# Side chain by side chain: an antibody against an L7Ae family protein

The target is a bacterial ribosomal protein of the L7Ae family: MLSELKNGPKVAGVKQTKRAIGDGRAVRVFLAKDADPRVTEPVEELCREKGIAVEHVPAMKELGAACGIAVGSAVAALVH

The starting antibody Fv, numbered sequentially along each chain, is: VH: QVQLQESGPGLVKPSQTLSLTCSFSGFSLNTYGIKIGWIRQPSGKGLEWLAYITGRDNKLYNPSLKSRLTISKDTSKNQVSLKITSVTAADTAVYFCARDLNQSFDYWGQGTLVTVSS VL: DIQMTQSTSSLSASVGDRVTITCRASQRIYSALAWYQQKPGKAVKLLIYYADRLQSGVPSRFSGSGSGTDYTLTISSLQQEDFATYFCQQFLRYPLTFGQGTKLEIK

Folding the sequences together gives this model.
């Protein structure tokens, strides 16, 4: 669902994504497969607790590009 | 080639525990992002998702059955098991295991029928 | 929970027909939708994911479309092997939920 991330409301990065999950704003969370598991695993656990399905994407560079950032991103969320 | 196959008891008496095994090949459960899911289909009814497990032992259960479900794995045997306790006639169904990739199921087993009857 | 509704339980069609099967979600699912084909005695087959993405190895006569709550599966020219039951599934939120199925039968 990277196209909806590219064109819609979103947050990028661990802090913003965790906040969006906690505030109930997160619609879908994206984790990069090449990211450090120490970064992505706590986010995935929070999604599991909240019933939010997670999309695993190939690379941080691809996720960063979908969010409009010049650098890669380990984590992002589509928000409402 | 990705393959999955379910095995189960065929017939189970009410109040007993139903045990199912999913044997798979052609992939590793240790691959990041891959899960094994269990889905069932009562006769003439729709599909119901039951649970998943990952290679890192992360698990999730359908809340409607959560207290009766236990999912586990044996990574050395490429097997995943599901137990359903205190079964009733409502648990009669074909049971499937499937590879879960981003919450869609790209490969399924053929299913195994379990009948709960006195 | 997100309920998935396939309003048509059975369709009759002939080889060569164009067939559409519909699926409605109880809330917006952001194209997090898959379509499956089920035949007796065979493993269930994934056809479409993300509403419109064709799974590898699936014939191009299958296509998906839709957004929001309303989604469709289309078979552009029905073949003999396409007579089966078709299910939609949402994968936005747990628990994952399926439509009740649409059986496509030979006319």
């Amino acid at each position: 669902m990277l196209s909806e991330l590219k064109n819609g409301p979103k947050v990028a990065g661990v802090k913003q994504t965790k906040r969006a999950i906690g505030d109930g704003r997160a619609v879908r969370v994206f984790l990069a497969k090449d990211a450090d598991p120490r970064v992505t695993e706590p986010v995935e656990e929070l999604c599991r607790e909240k019933g939010i399905a997670v999309e695993h994407v190939p690379a941080m560079k691809e996720l960063g590009a979908a969010c409009g950032i010049a650098v890669g991103s380990a984590v992002a969320a589509l928000v409402h | 080639q990705v393959q999955l196959q379910e095995s189960g008891p065929g017939l189970v008496k009410p109040s007993q525990t139903l045990s199912l095994t999913c044997s798979f090949s052609g992939f590793s459960l240790n691959t990041y992002g891959i899960k094994i899911g269990w889905i069932r289909q009562p006769s003439g009814k729709g599909l119901e998702w039951l649970a998943y497990i990952t290679g890192r032992d992360n698990k999730l259960y359908n809340p409607s059955l959560k207290s009766r479900l236990t999912i586990s794995k044996d990574t050395s045997k490429n097997q995943v098991s599901l137990k359903i306790t205190s079964v009733t006639a409502a648990d009669t169904a074909v049971y499937f295991c499937a590879r879960d990739l981003n919450q869609s199921f790209d490969y399924w087993g053929q299913g195994t029928l379990v009948t709960v009857s006195s | 929970d997100i309920q998935m509704t396939q309003s048509t339980s059975s369709l009759s069609a002939s080889v060569g027909d164009r067939v559409t099967i519909t699926c409605r979600a109880s809330q917006r699912i952001y194209s997090a939708l898959a379509w499956y084909q089920q035949k007796p005695g065979k493993a269930v087959k994934l056809l479409i994911y993300y509403a419109d993405r064709l799974q590898s190895g699936v014939p191009s006569r299958f296509s998906g479309s839709g957004s929001g709550t309303d989604y469709t599966l289309t078979i552009s020219s029905l073949q003999q092997e396409d007579f089966a039951t078709y299910f939609c599934q949402q994968f936005l939120r747990y628990p994952l939920t399926f439509g009740q199925g649409t059986k496509l039968e030979i006319k």

Every structure and change in binding described here comes from computation rather than measurement.

## The light chain's third loop

The first step makes two light chain substitutions, F91Y and R93W. Light Phe91 rests against target Arg28 and hydrogen-bonds to it through its own backbone, while light Arg93 bonds to the backbone of target Lys50. The predicted effect on binding is strongly detrimental, so the starting design remains the parent, the best design so far on which each step builds. The variant has no reliable bound structure. The larger side chains may crowd the loop, but neither can be blamed individually.

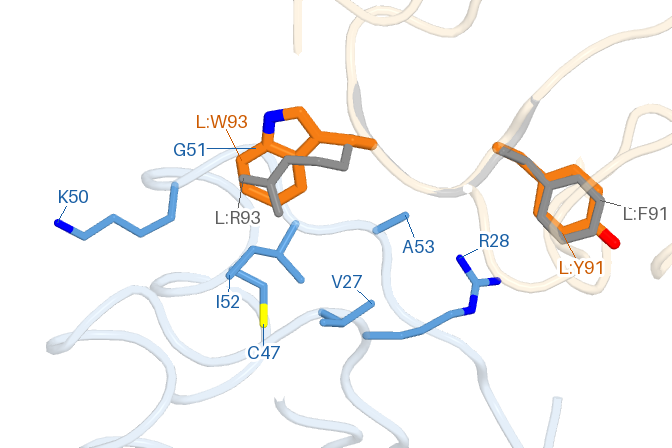
Light F91Y and R93W laid onto the parent's pose near target Arg28 and Lys50, with old side chains in gray, new ones in orange and target residues in blue. These views use one predicted model apiece and draw its polar contacts as dashes; the description keeps to bonds found in a majority of the models.

## The heavy chain around target Arg48 and His56

Heavy K35D reverses the charge of a lysine that only grazes target His56. Compared with the parent, this binder shows a large loss of predicted affinity, and the substitution is dropped. So faint a contact does not explain the result, though the lysine might help support the surrounding loops.

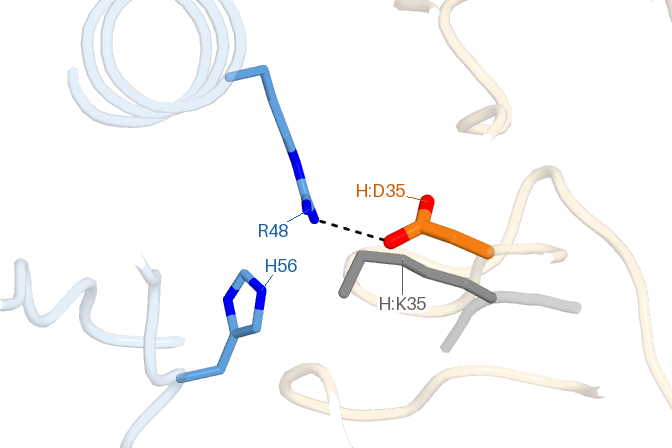
Heavy K35D, with target Arg48 and His56.

Heavy G33S adds a small side chain where glycine just reaches target His56. It probably impairs binding, according to the prediction, and the glycine stays. No clear bound arrangement emerges. Glycine allows backbone angles and close approaches that other residues resist, and either could matter here.

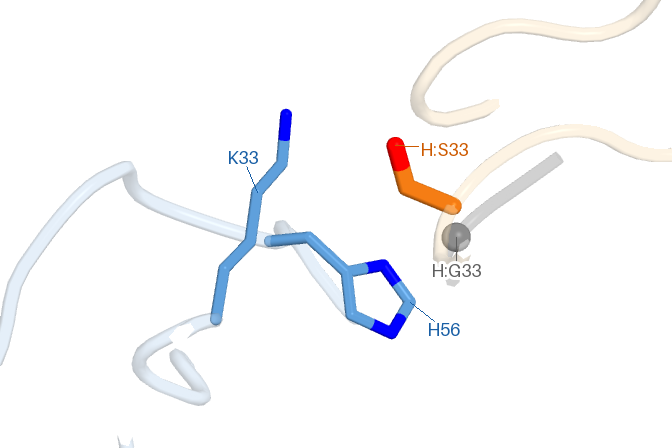
Heavy G33S, with target Lys33 and His56.

Heavy Y52F removes a hydroxyl and heavy K59Q removes a positive charge, both from residues in marginal contact with target Arg48. Their computed effect on binding is very unfavorable, and neither is kept. The direct contacts offer little explanation, a reminder that a residue at the edge of an interface is not necessarily free to change.

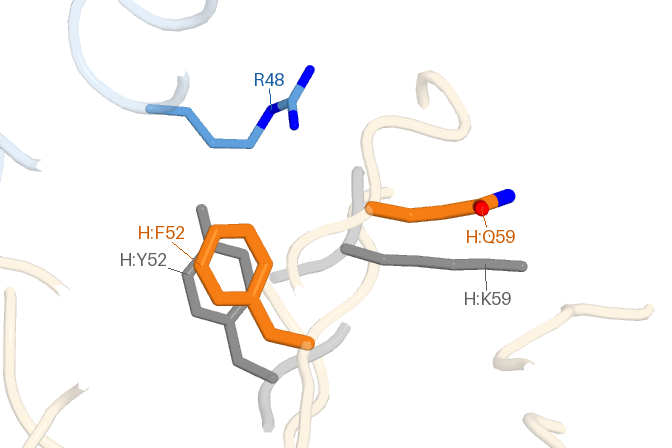
Heavy Y52F and K59Q, with target Arg48.

## Aromatic contacts and their neighbors on both chains

The next step pairs heavy Y32R with heavy Q103D. Heavy Tyr32 lies against target Lys33 and His56. Heavy Gln103 touches target Ala53 and hydrogen-bonds to target Arg28 and the Val54 backbone. Relative to the parent, modelled affinity falls sharply, and the pair is discarded. The variant cannot be placed with confidence. Aspartate lacks glutamine's reach and its side-chain hydrogen-bond donor, which could cost the backbone contact, but this step alone cannot separate the two substitutions.

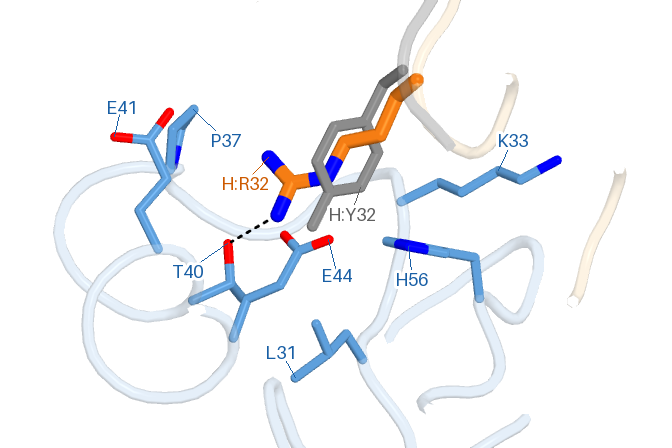
Heavy Y32R, with target Lys33, Thr40 and His56 among the surrounding residues.

Light S31Y and Y50W both add aromatic bulk. Light Ser31 brushes target Glu4, while light Tyr50 sits against target Met1 and Glu55 and hydrogen-bonds to the latter. The pair is expected to impair binding severely and is set aside. Tryptophan cannot put a donor where tyrosine holds its hydroxyl, and either new ring might be too large.

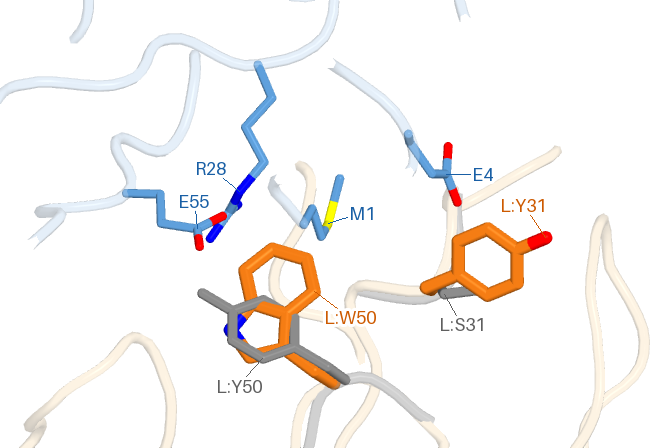
Light S31Y and Y50W on the parent's pose, near target Met1, Glu4 and Glu55.

Light Y94Q replaces a tyrosine that covers target Gly51 and Ala53 and forms a backbone-to-backbone hydrogen bond with that glycine. The predicted effect is detrimental, so the tyrosine stays. Glutamine could in principle make the same backbone bond, which suggests that the ring is what matters. Small target residues leave a shallow surface that suits a flat aromatic group.

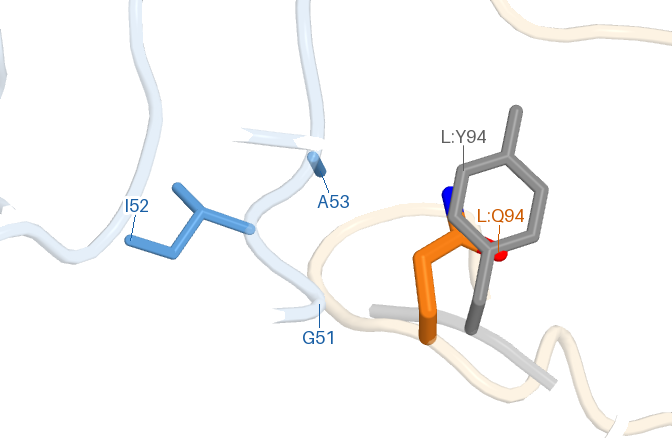
Light Y94Q, with target Gly51, Ile52 and Ala53.

Light Y30N and F91D exchange two rings for short polar groups. Light Tyr30 contacts target Glu4, Val27 and Leu78, and light Phe91 leans on target Arg28. This binder shows lower predicted affinity than the parent and is not carried forward. An aspartate near an arginine might form a salt bridge, but no dependable structure supports one here. Lost nonpolar contact at light position 30 is one possible cost.

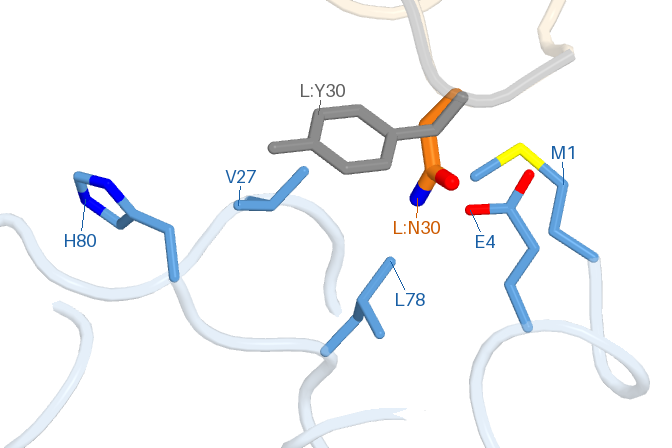
Light Y30N on the parent's pose, near target Glu4, Val27 and Leu78.

Heavy G33L comes with light R93D, changing the glycine that skims target His56 and the arginine that bonds to the target Lys50 backbone. Together they are predicted to weaken binding greatly, and the parent stands. Leucine may meet the same difficulty as serine at heavy position 33, and an aspartate side chain cannot donate a hydrogen bond to a backbone carbonyl.

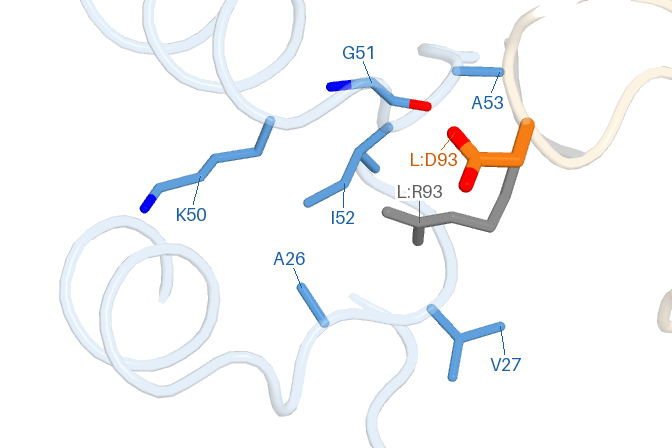
Light R93D on the parent's pose, near target Ala26, Val27 and Lys50.

Heavy Y32R is now paired with light R53K. Heavy Tyr32 rests on target Lys33 and His56, whereas light Arg53 has no lasting contact with the target. The predicted effect on binding is favorable, and this variant becomes the parent.

Heavy Arg32 hydrogen-bonds to target Thr40 and to the backbone of target Lys33 and Ala35. Its long, donor-rich side chain suits a loop with exposed carbonyls. Light Lys53 makes no steady contact, so the new arginine is the likelier contributor, although neither substitution is tested alone. The result also points to heavy Q103D as the probable liability in the earlier pairing.

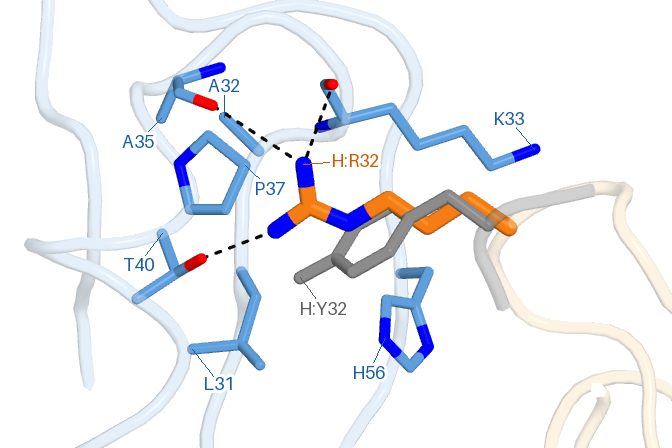
Heavy Y32R, with target Lys33, Ala35 and Thr40.

## Around the target's strands

Light Y50F removes only a hydroxyl. In the new parent, this tyrosine lies against target Met1 and Glu55, hydrogen-bonding to the backbone of the first and to the glutamate as well. Compared with the parent, the variant shows a large loss of computed affinity and is dropped. Since the ring is preserved, the hydroxyl's bonds appear to be important, which also fits the earlier result with tryptophan.

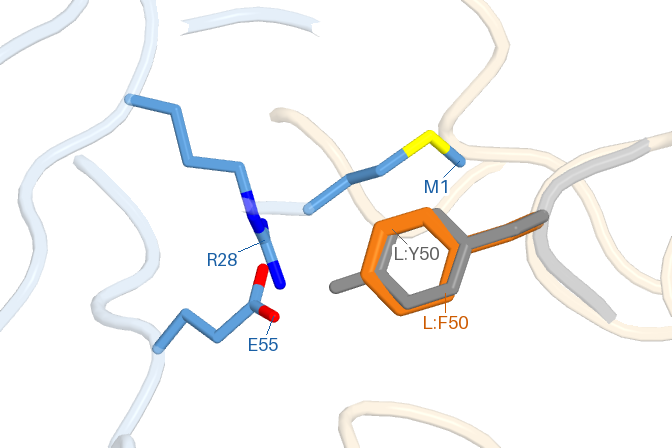
Light Y50F on the parent's pose, near target Met1, Arg28 and Glu55.

Heavy R32D and Q103F alter the arginine bonded to target Lys33, Ala35 and Thr40, and the glutamine bonded to target Arg28 and Val54. The prediction is that they probably impair binding severely, so neither stays. The variant finds no convincing position on the target. Both new side chains lack hydrogen-bond donors, a plausible problem where the target presents its backbone.

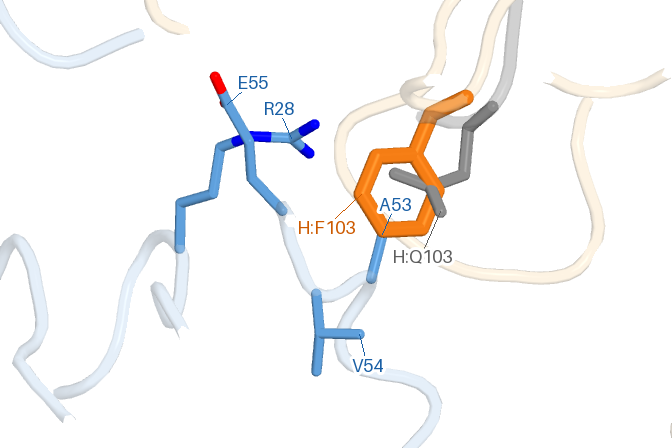
Heavy Q103F on the parent's pose, near target Arg28, Ala53 and Val54.

The next step combines heavy N58V and light R93G. Heavy Asn58 touches and hydrogen-bonds to target Arg48. Light Arg93, in this parent, bonds to the backbone of target Ala26 and Val27 and lies along target Val27 and Ile52. The modelled effect is strongly detrimental, and the parent is unchanged. Valine has no polar group and glycine has no side chain, so either could remove useful contacts.

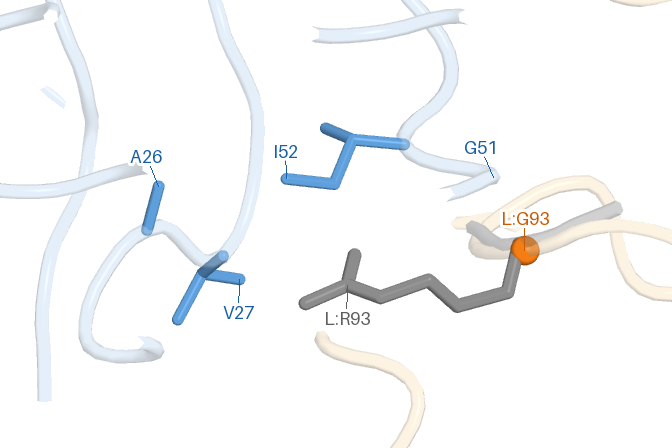
Light R93G on the parent's pose, near target Ala26, Val27 and Ile52.

Light L92V shortens a leucine that nestles against target Val27. Against the parent, predicted affinity drops steeply, and the leucine is retained. Both residues are hydrophobic, so shape is the likely issue. Valine reaches less far and branches closer to the backbone, where it may disturb the loop.

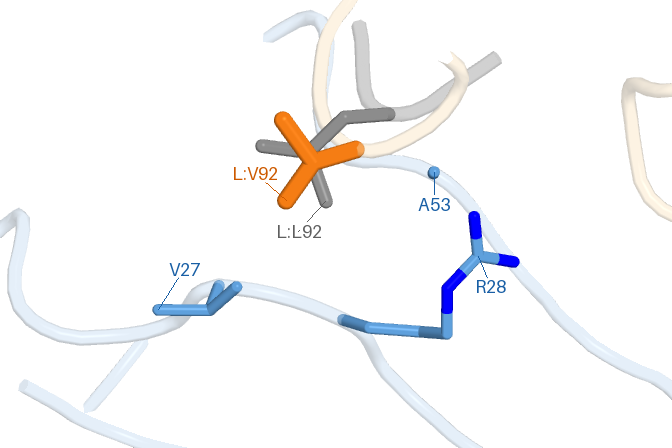
Light L92V, with target Val27, Arg28 and Ala53.

Heavy N102L is made together with light Y30M. Heavy Asn102 contacts target Glu55 and bonds to the target His56 backbone, while light Tyr30 rests on target Val27. The pair is expected to harm binding substantially and is not kept. Leucine resembles asparagine in shape but lacks its polar amide, and methionine trades a rigid ring for a flexible chain. Either change could account for the loss.

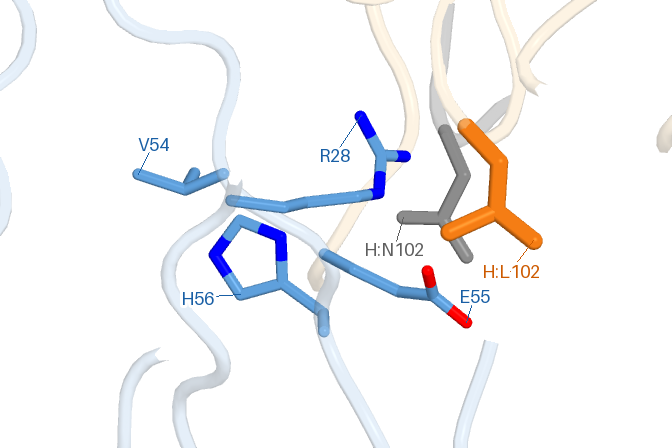
Heavy N102L on the parent's pose, near target Glu55 and His56.

## Charged target residues: Glu41, Arg28 and Glu44

Heavy R56Y and light R93D replace two arginines. The heavy one forms a salt bridge with target Glu41, and the light one bonds to the backbone of target Ala26 and Val27. The computed effect on binding is very unfavorable, so both arginines remain. Tyrosine cannot make the salt bridge, and aspartate is a poor partner for carbonyls. Every variant lacking light Arg93 fares badly, though each also carries another substitution.

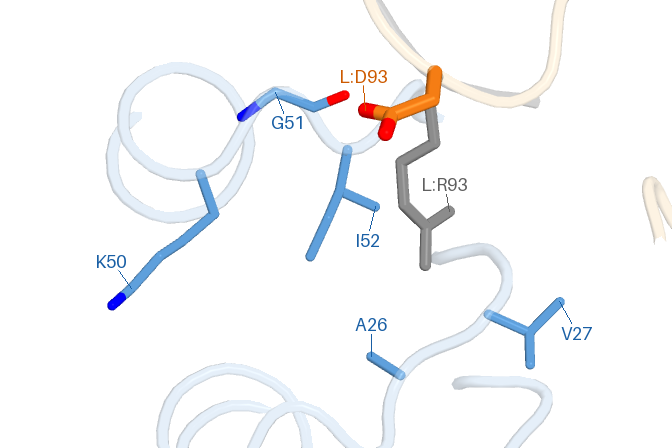
Light R93D on the parent's pose, with target Ala26, Val27 and Ile52.

Light F91G removes the ring from a residue that presses against target Arg28 and bonds to it through the backbone. In comparison to the parent, this binder shows a large gain in predicted affinity and becomes the new parent.

Light Gly91 keeps the backbone bond. Elsewhere, heavy Arg32 settles against target Lys33, and heavy Gln103 loses its bond to target Arg28. These contacts do not readily explain so large a gain. Removing the ring may relieve crowding or let the loop adjust. That would be compatible with the earlier tyrosine and aspartate variants, although both had a second substitution.

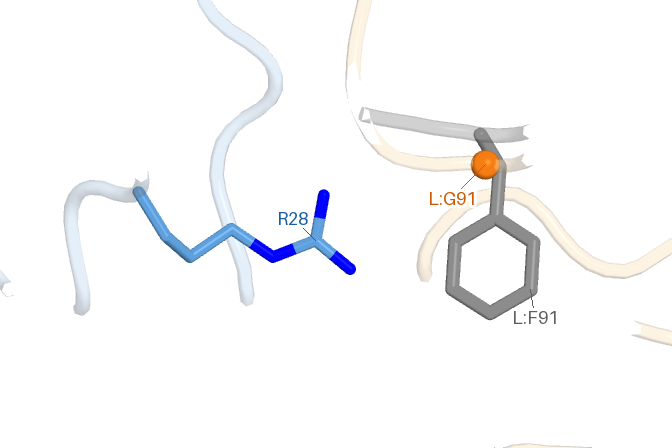
Light F91G, with target Arg28.

Heavy T54D and Q103N change a threonine with no steady target contact and shorten the glutamine that touches target Ala53 and bonds to the target Val54 backbone. Judging by the prediction, the pair probably improves binding, and both are kept.

Heavy Asn103 bonds to the backbone of both target Ala53 and Val54. Unlike the aspartate and phenylalanine tried here, it retains an amide that can donate and accept hydrogen bonds. Heavy Asp54 sits near target Glu44, a potentially repulsive arrangement, so the asparagine seems the likelier source of the gain, though it is not tested alone.

The light chain's contacts shift too. The backbone bond to target Arg28 passes from light Gly91 to light Tyr30, while light Leu92 gains contact with that arginine and a backbone-to-backbone bond with target Ala53. Bonds from light Ser31 to target Glu4 and from light Arg93 to the target Lys50 backbone are lost.

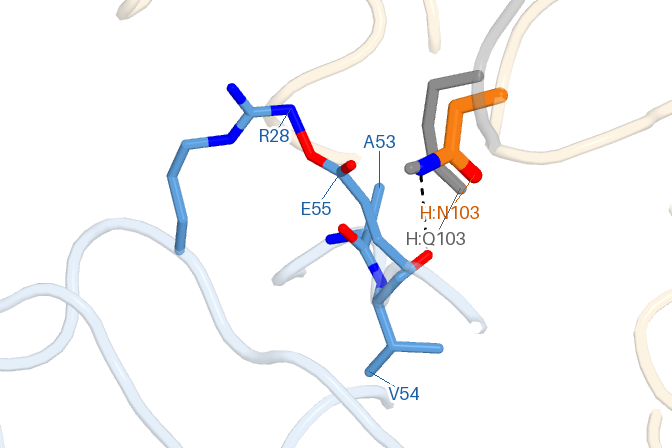
Heavy Q103N, with target Arg28, Ala53, Val54 and Glu55.

## The whole interface

The best design of the series carries heavy Y32R, T54D and Q103N with light R53K and F91G. It is predicted to bind far better than the start, and its interface is modelled with confidence.

Its sequence is: VH: QVQLQESGPGLVKPSQTLSLTCSFSGFSLNTRGIKIGWIRQPSGKGLEWLAYIDGRDNKLYNPSLKSRLTISKDTSKNQVSLKITSVTAADTAVYFCARDLNNSFDYWGQGTLVTVSS VL: DIQMTQSTSSLSASVGDRVTITCRASQRIYSALAWYQQKPGKAVKLLIYYADKLQSGVPSRFSGSGSGTDYTLTISSLQQEDFATYFCQQGLRYPLTFGQGTKLEIK

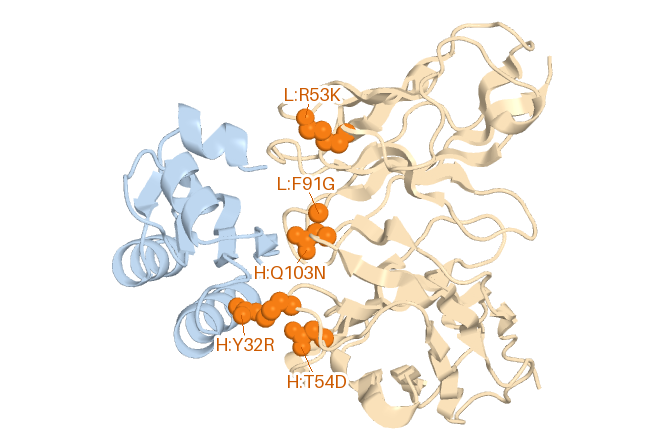
The final complex, with the target in pale blue, the binder in pale orange and side chains that differ from the start as orange spheres.

The predictions favor a binder that offers hydrogen bonds to this target's exposed backbone. Arginines at heavy 32 and light 93 reach the backbone around target Lys33 and Ala26 respectively, and asparagines at heavy 102 and 103 follow the stretch from target Ala53 to His56. Along the target's helix, the favored design keeps a positive charge at heavy 56 for target Glu41 and an amide at heavy 58 for target Arg48.

On the light chain, single substitutions give the clearest support for tyrosine with its hydroxyl at 50, leucine at 92, tyrosine at 94 and glycine in place of phenylalanine at 91. Paired substitutions also suggest keeping light Tyr30 against target Val27. The predictions discourage replacing backbone-facing donors with acidic or nonpolar groups, adding bulk at heavy Gly33 and reversing the charge of heavy Lys35, even though those last two residues hardly meet the target.